The target is a DUF5615 domain-containing protein from Geodermatophilaceae.

Target sequence: MKLLLDEMIGPRVAQELRSRGFDAIAVAERADFRAVPDDAVLDLARVDGRVVVTVNVGDFVRLHQRSLTEGRQHSGIVMVTGQAFPQNRGFIGALVTALTAAAETSSLPGPGEIVYLRSASD

Starting nanobody, numbered sequentially along the chain: QVKLQESGGGLVQPGESLTLSCAVSVRSLSILGMGWYRQAPGKQREMVASIYGESYIGYLDSVKGRFTVSRDNTKNTVKLQMNSLKPEDTAIYYCNAIIAARPGTVEYWGQGTQVTVSS

Computed backbone of the complex, before any changes:
């Protein structure tokens, strides 16, 4: 399971995911990665076959639509909405649990696909 | 194992050109970024030009229009074409690669190559 977390998702999420056996990288872990625009984040993820995890749903929906017209397929995008995952004190735990559950049930997106992450049912 | 092999430094006169080259040897790991940094005596190391992902390029403002970074798709080689060199460009130039490793990322550096532009 290879993930790239966008800059709005802090490094602690990546650290927790790695402790759970994910191959997770956060854009926020490096100053130079934080400087790249969102379309370059998709390219960065694609170089290593990483699924992007983002709270910036609007921008990544537009980038997904552009990828369809330009023929540059991304490696998958997980959309994390504020409605499903409020950014409260439980955000990190809820996100890590839901991503773990999605991986265990093979619900993470494949190449060129987007998925809206649902809260874990267990 | 990751190895960086730099070449192309030297002594030149102002206005002349140099090309730096760096080959990155890596097995089974993806290169997320490649580029060039420089450090002059008494100064902090600064990014000169880097490529992230396939095509995003960042340049230090003072080198824009004079320097061009490129990546050879067949060899994991990053090159820096340095035109219109000035004495202020004198520094040790370091190749850098950011590798997707388990866990996270690992940064690798070359040994550096001296570029000296005579005054």
């Amino acid at each position: 399971m290879k993930l790239l977390l966008d800059e709005m998702i802090g490094p602690r999420v990546a650290q927790e995911l790695r402790s759970r056996g994910f191959d997770a990288i956060a854009v926020a872990e490096r100053a130079d990665f934080r400087a790249v625009p969102d379309d370059a984040v998709l390219d960065l993820a694609r170089v290593d076959g990483r699924v992007v995890v983002t709270v910036n749903v609007g921008d990544f929906v537009r980038l997904h639509q552009r990828s369809l017209t330009e023929g540059r397929q991304h490696s998958g995008i997980v959309m994390v909405t504020g409605q499903a995952f409020p950014q409260n004190r439980g955000f990190i735990g809820a996100l890590v649990t839901a991503l773990t559950a999605a991986a265990e049930t093979s619900s993470l997106p494949g190449p060129g696909e987007i998925v809206y992450l649902r809260s874990a049912s267990d | 194992q990751v190895k960086l092999q730099e070449s192309g430094g030297g002594l030149v006169q102002p206005g002349e050109s140099l090309t730096l080259s760096c080959a990155v040897s890596v097995r089974s790991l993806s290169i997320l970024g490649m580029g060039w940094y420089r450090q002059a005596p008494g100064k902090q190391r600064e990014m000169v030009a880097s490529i992230y992902g396939e095509s995003y390029i960042g340049y230090l403002d003072s080198v824009k229009g004079r320097f061009t970074v490129s990546r050879d798709n067949t060899k994991n080689t990053v090159k820096l074409q340095m035109n219109s060199l000035k004495p202020e460009d004198t520094a040790i130039y370091y190749c850098n690669a950011i590798i997707a490793a388990r866990p996270g990322t690992v940064e690798y550096w070359g040994q550096g190559t001296q570029v000296t532009v005579s005054s």

Every structure here is computed, and every statement about binding comes from a prediction about the interface rather than a measurement.

Q: What happens when the starting nanobody takes G33S+S55T?

A: The pair is predicted to improve binding. In CDR2, S55 only grazed target D43 and R72, whereas T55 hydrogen-bonds to D43, including through the backbone. Threonine's branched side chain may steady its hydroxyl against this acidic helix residue. In CDR1, S33 adds a light touch on target F33, although binder L32 loses its packing on target L44. Both substitutions are kept, and this variant becomes the parent for the next comparison.

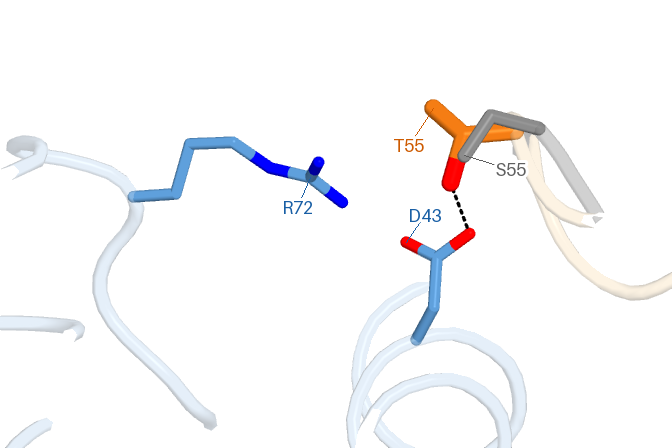
S55T beside target D43 and R72, with the old side chain in gray, the new one in orange and target residues in blue. Throughout, dashed lines are the polar contacts of just the one model drawn; the discussion ignores those that don't recur across predictions.

Q: How does T55S+A101L compare with that parent?

A: It is far less likely to bind, by the model. Returning to serine gives up the hydrogen bonds to target D43. In CDR3, A101 brushed target D23 and R50, but the larger leucine finds no lasting partner. The lost hydrogen bonds are a plausible cause, though leucine may share the blame.

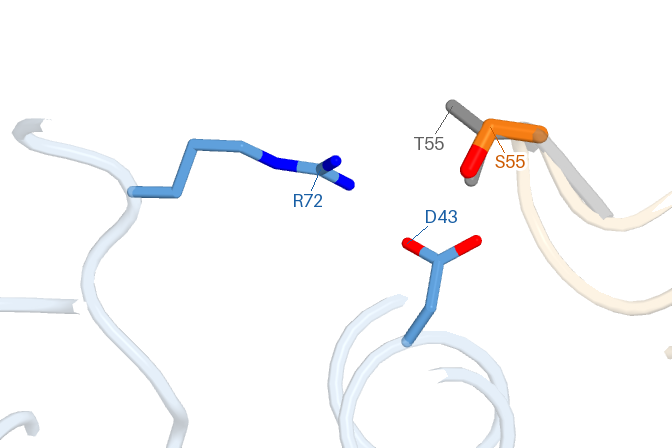
T55S with target D43 and R72.

Q: What about M34L+T55S+A100R?

A: The predicted effect is strongly negative, and the variant cannot be placed reliably on the target. Binder M34 had no consistent contact, T55 bonded to target D43, and A100 in CDR3 lay against target D48. Arginine might seem a natural partner for that aspartate, but it needs much more room than alanine.

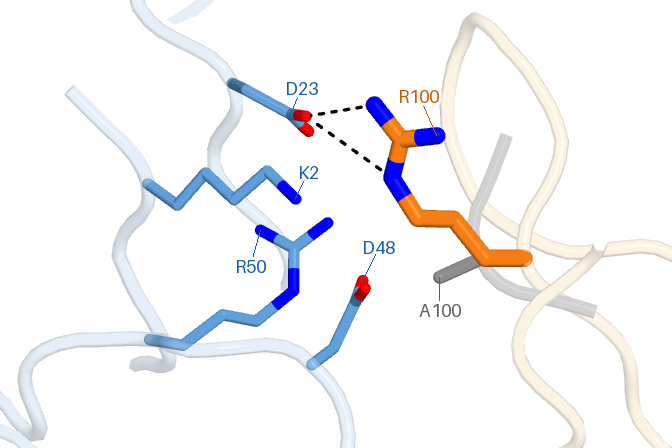
A100R with target K2, D23, D48 and R50.

Q: How does T55Y+Y56V fare in CDR2?

A: It is computed to be highly unfavorable, with no dependable binding pose. In the parent, T55 bonds to target D43 while the Y56 ring covers target V36, P37 and A40, a nonpolar patch where a loop meets a helix. Tyrosine may be too bulky at the first position, and valine too short at the second.

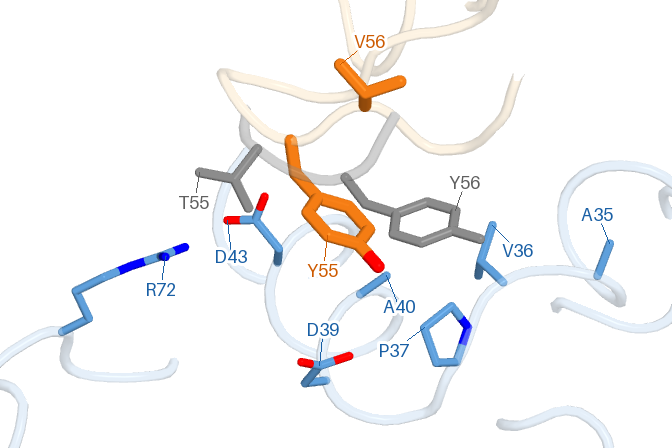
T55Y+Y56V overlaid on the parent's pose, near target V36, P37, A40 and D43.

Q: What follows from S30N+G53N+G104E, one substitution in each CDR?

A: Binding is predicted to be severely impaired, and the pose becomes uncertain. Binder S30 had hydrogen-bonded to target D48 and rested against V47. The two glycines lay close to the target, G53 by helix residues D43, L44 and V47, and G104 by R18 and D23 through I25. Larger polar groups could crowd any of these places.

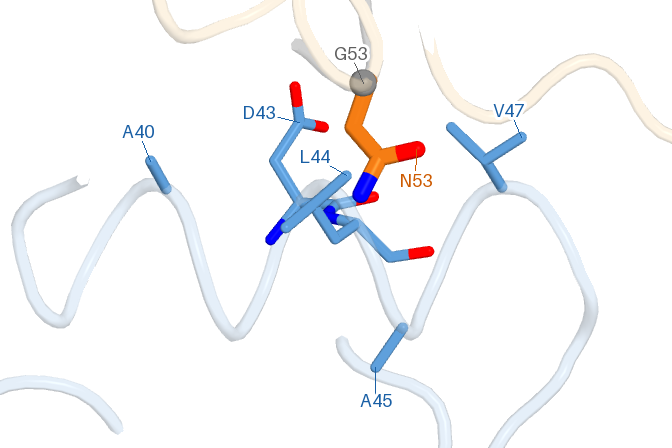
G53N superposed on the parent's pose, beside target D43, L44 and V47.

Q: What does L32N+G53W do?

A: By the model, this variant is much less likely to bind, and it has no well-defined pose. Asparagine removes the hydrophobic side chain that CDR1 laid against target F33. Tryptophan puts the largest side chain where glycine already skimmed the target's D43–V47 stretch of helix. Either could explain the result.

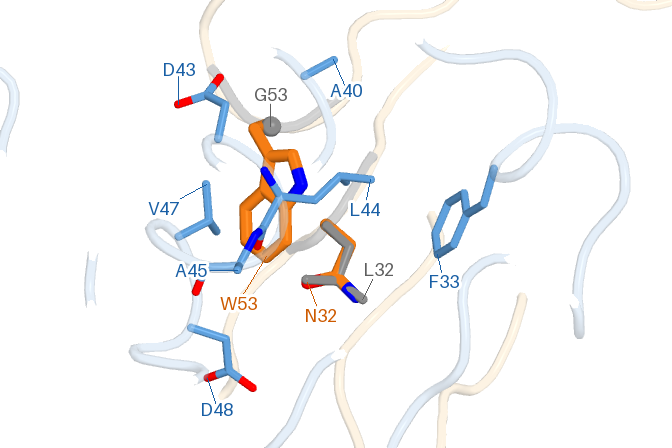
L32N+G53W laid onto the parent's pose, with target F33, D43, L44 and V47.

Q: What is the effect of S28G+G53A+T105I?

A: The predicted effect is positive. Alanine's methyl group turns a glancing approach into packing on target D43 and L44, suggesting room for a small side chain. In CDR3, I105 keeps threonine's contact with target strand residue I25 and also reaches R30, whose long aliphatic stem suits a nonpolar neighbor. CDR1 position 28 makes no persistent contact before or after.

Elsewhere, binder Y52 gains a hydrogen bond to target D32. Binder E54 sheds a like-charge encounter with target D43, but also a backbone hydrogen bond to it and a salt bridge to R46. The credit cannot be divided, and all three substitutions pass into the new parent.

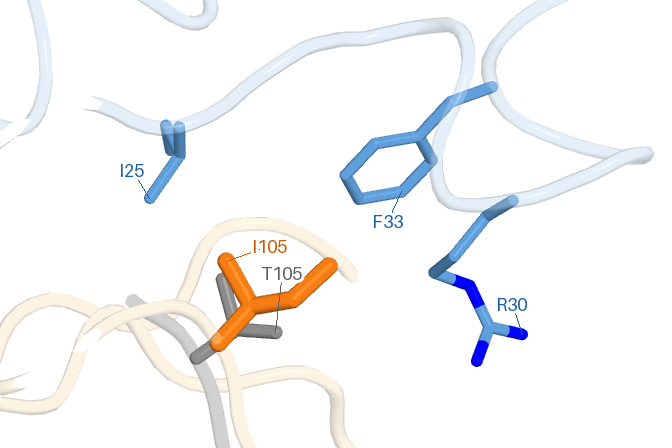
T105I with target I25, R30 and F33.

Q: How does this parent respond to I31V+Y56V?

A: The pair is predicted to impair binding heavily, leaving no trustworthy pose. Binder I31 in CDR1 only brushed target V47, while Y56 spanned target V36, P37 and A40. Losing the broad ring therefore seems the likelier cause, though it is not tested alone.

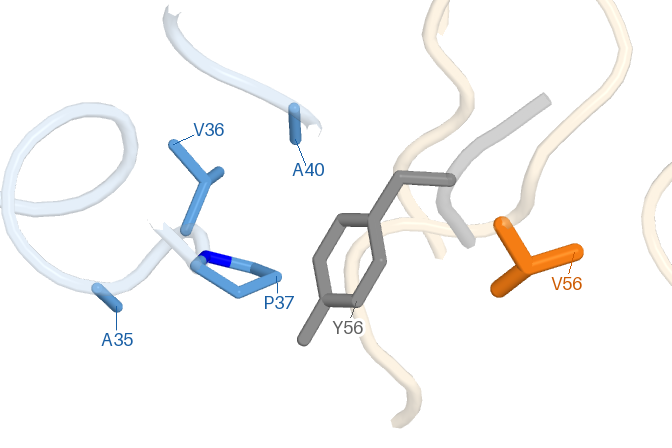
Y56V overlaid on the parent's pose, with target V36, P37 and A40.

Q: What comes of P103I+G104L in CDR3?

A: It is computed to be very unfavorable. I103 packs against target R18 and D23, where proline merely grazed R18, but L104 loses glycine's light contacts with target R18 and I25. Binder E54 gains salt bridges to target R46 and R72, while Y52 loses its bond to target D32. The contacts give no clear explanation. Proline and glycine have unusual backbone preferences, so replacing both may disturb the loop.

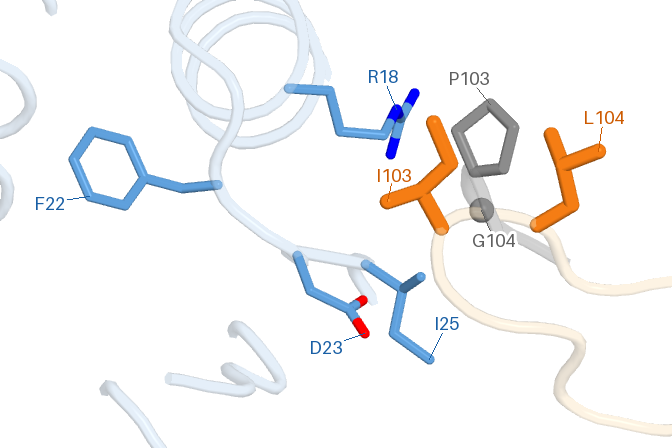
P103I+G104L with target R18, F22, D23 and I25.

Q: And S30F+I105V+E107V?

A: The predicted effect is sharply negative, and no pose can be assigned with confidence. Phenylalanine cannot reproduce the serine hydroxyl's bond to target D48. V105 has less reach than the isoleucine that touched target I25 and R30, and V107 cannot form glutamate's salt bridge to R30. Two polar anchors disappear together, which may account for the drop.

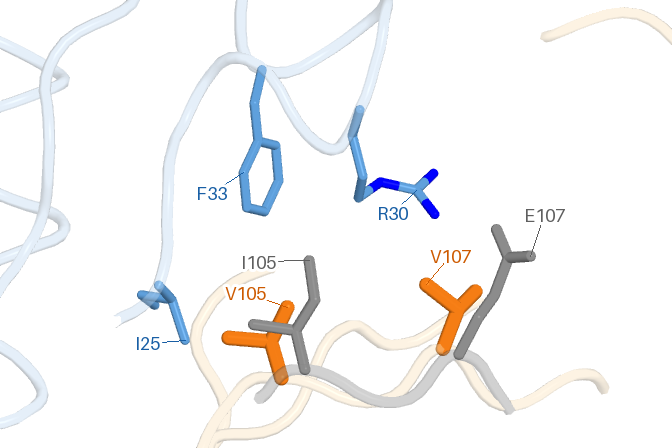
I105V+E107V superposed on the parent's pose, near target I25, R30 and F33.

Q: Where does S30T+I31L+G104H lead?

A: It leads to a design far less likely to bind, by the model. T30 keeps the hydrogen bond to target D48 and adds packing on V47, while L31 loses a faint touch on V47. H104 packs on and hydrogen-bonds to target R18, which glycine only skimmed. However, binder Y52 loses both its bond and its packing with target D32. The local gains may come at the cost of the fit in CDR2.

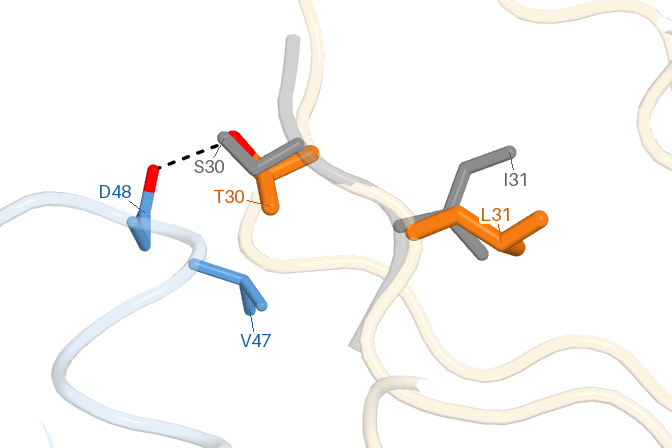
S30T+I31L with target V47 and D48.

Q: What does R102G+I105L bring to CDR3?

A: The combination is computed to be favorable. L105 keeps the contacts with target I25 and R30 and extends to F33, perhaps because leucine branches farther from the backbone. R102 had packed on and formed a salt bridge with target D23, but also sat near the like-charged target K2. Glycine gives up attraction and repulsion alike, and just brushes target R18.

Binder L32 now packs on target D48, binder S33 settles against target F33, and binder E54 forms a salt bridge to target R46. Neither substitution is isolated, and both are carried forward as the parent.

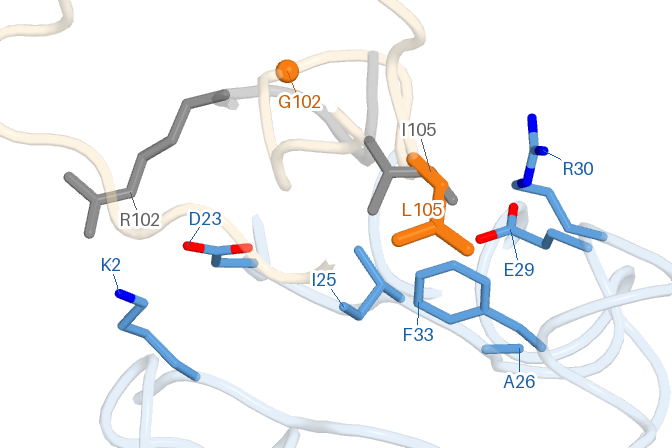
R102G+I105L with target K2, D23, I25, R30 and F33.

Q: How does A53G+A100R+L105V measure up?

A: Binding is predicted to suffer greatly, and the variant's placement is unreliable. Glycine removes the methyl that met target D43 and L44, and valine shortens the side chain that spanned target I25, R30 and F33. Binder A100, which rests on target I25 in this parent, becomes long and charged. Lost packing and crowding are both possible causes.

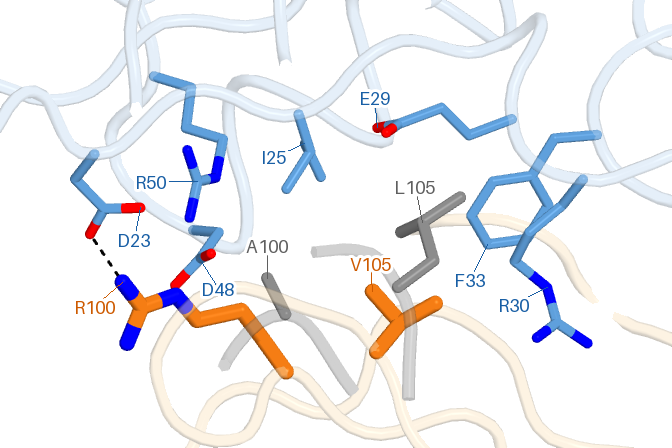
A100R+L105V with target D23, I25, R30, F33 and D48.

Q: What happens with G102T+L105T+E107Q?

A: This set is computed to be strongly unfavorable. T102 gains a hydrogen bond to target D23, but T105 no longer reaches target F33, and Q107 replaces the salt bridge to target R30 with a neutral hydrogen bond. Binder L32, S33 and Y52 also lose contacts with target D48, F33 and D32, respectively. One new bond apparently cannot offset this wider loosening.

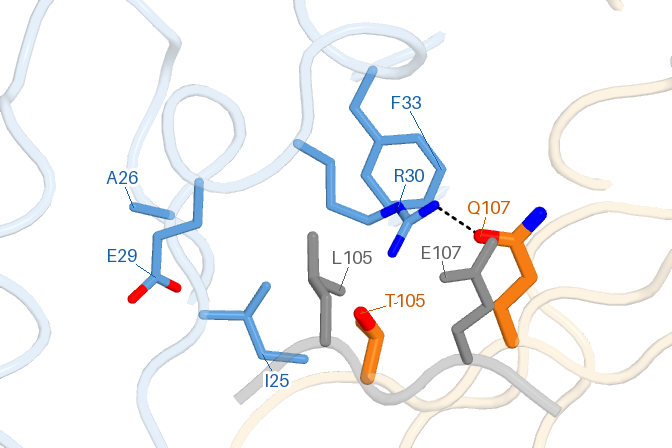
L105T+E107Q with target I25, R30 and F33.

Q: What is the outcome of Y56M+G102H?

A: The model makes it much less likely to bind. Methionine still meets target P37 and A40 but misses V36, suggesting that a flexible chain covers this patch less well than a ring. H102 packs on and hydrogen-bonds to target D23, yet binder A100 leaves target I25 and binder L32 leaves target D48.

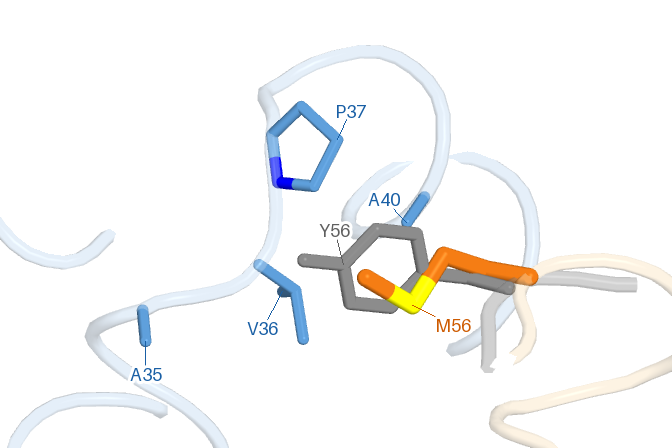
Y56M with target V36, P37 and A40.

Q: How does S30L+Y56Q perform?

A: The pair is predicted to impair binding substantially, and no convincing pose emerges. In the parent, S30 hydrogen-bonds to target D48 and to the backbone of V47, and leucine has no hydroxyl to offer. Glutamine brings a polar amide to the nonpolar target patch of V36, P37 and A40. Both look like chemical mismatches.

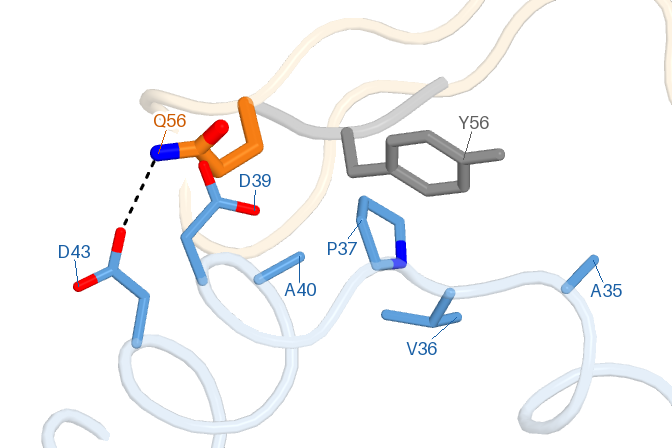
Y56Q with target V36, P37, A40 and D43.

Q: What about L32F+Y56T?

A: The predicted effect is negative by a wide margin, with the pose left in doubt. Binder L32 fitted against target F33 and D48, where a rigid ring may be too large. Threonine is probably too short to cover target V36, P37 and A40 as tyrosine did.

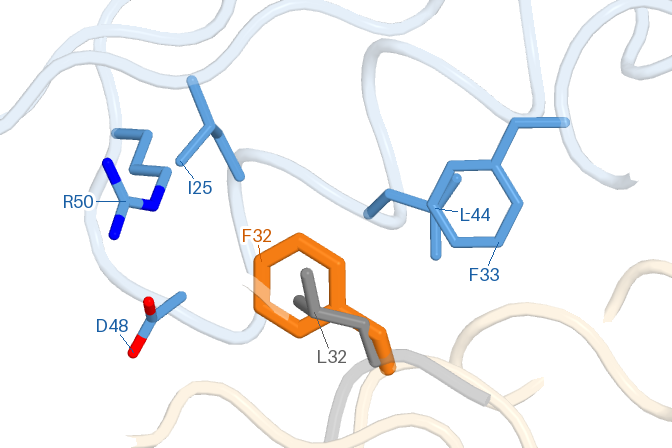
L32F with target I25, F33, L44 and D48.

The best design overall carries S28G+G33S+G53A+S55T+R102G+I105L, with position 105 having started as threonine and passed through isoleucine. It has a confidently modelled interface and is predicted to be far more likely to bind than the starting nanobody.

Final sequence: QVKLQESGGGLVQPGESLTLSCAVSVRGLSILSMGWYRQAPGKQREMVASIYAETYIGYLDSVKGRFTVSRDNTKNTVKLQMNSLKPEDTAIYYCNAIIAAGPGLVEYWGQGTQVTVSS

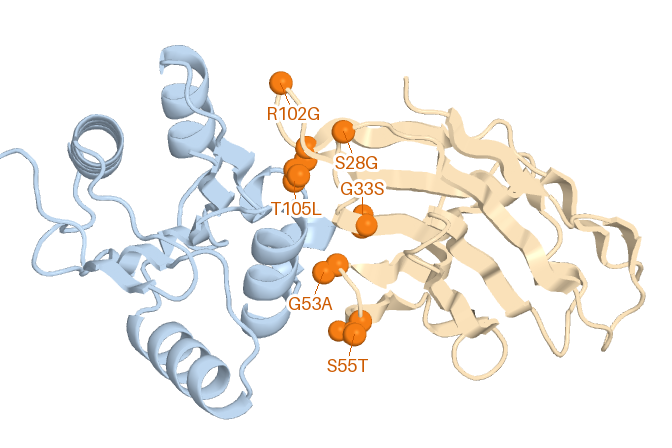
The whole final complex, with the target in pale blue, the binder in pale orange and side chains that differ from the start as orange spheres.

The predictions favor a binder that surrounds target F33 with close packing, supplied here by L32, S33, Y52, I98 and L105. Leucine at 105 also spans target I25 and R30, with a small A100 resting on I25. Target V36, P37 and A40 appear to want a broad ring like binder Y56, while target D43 and L44 suit a side chain as small as A53.

Polar anchors complete the modelled interface. Binder S30 bonds to target V47 and D48, and Y52 to target D32. Binder E54 pairs with target R46 and R72, and E107 with target R30, which also bonds to the framework's Y37. Threonine is the favored choice at binder position 55, although its bonds to target D43 are not among the final design's main contacts.

The predictions argue against replacing binder Y56, S30 or L32, putting bulk at 53 or arginine at 100, shortening 105, or removing the charge at 107. They also give no reward for reaching toward target R18 and D23 with larger side chains at binder positions 102 to 104. Because every variant combines substitutions, these preferences are inferred from recurring patterns rather than established one residue at a time.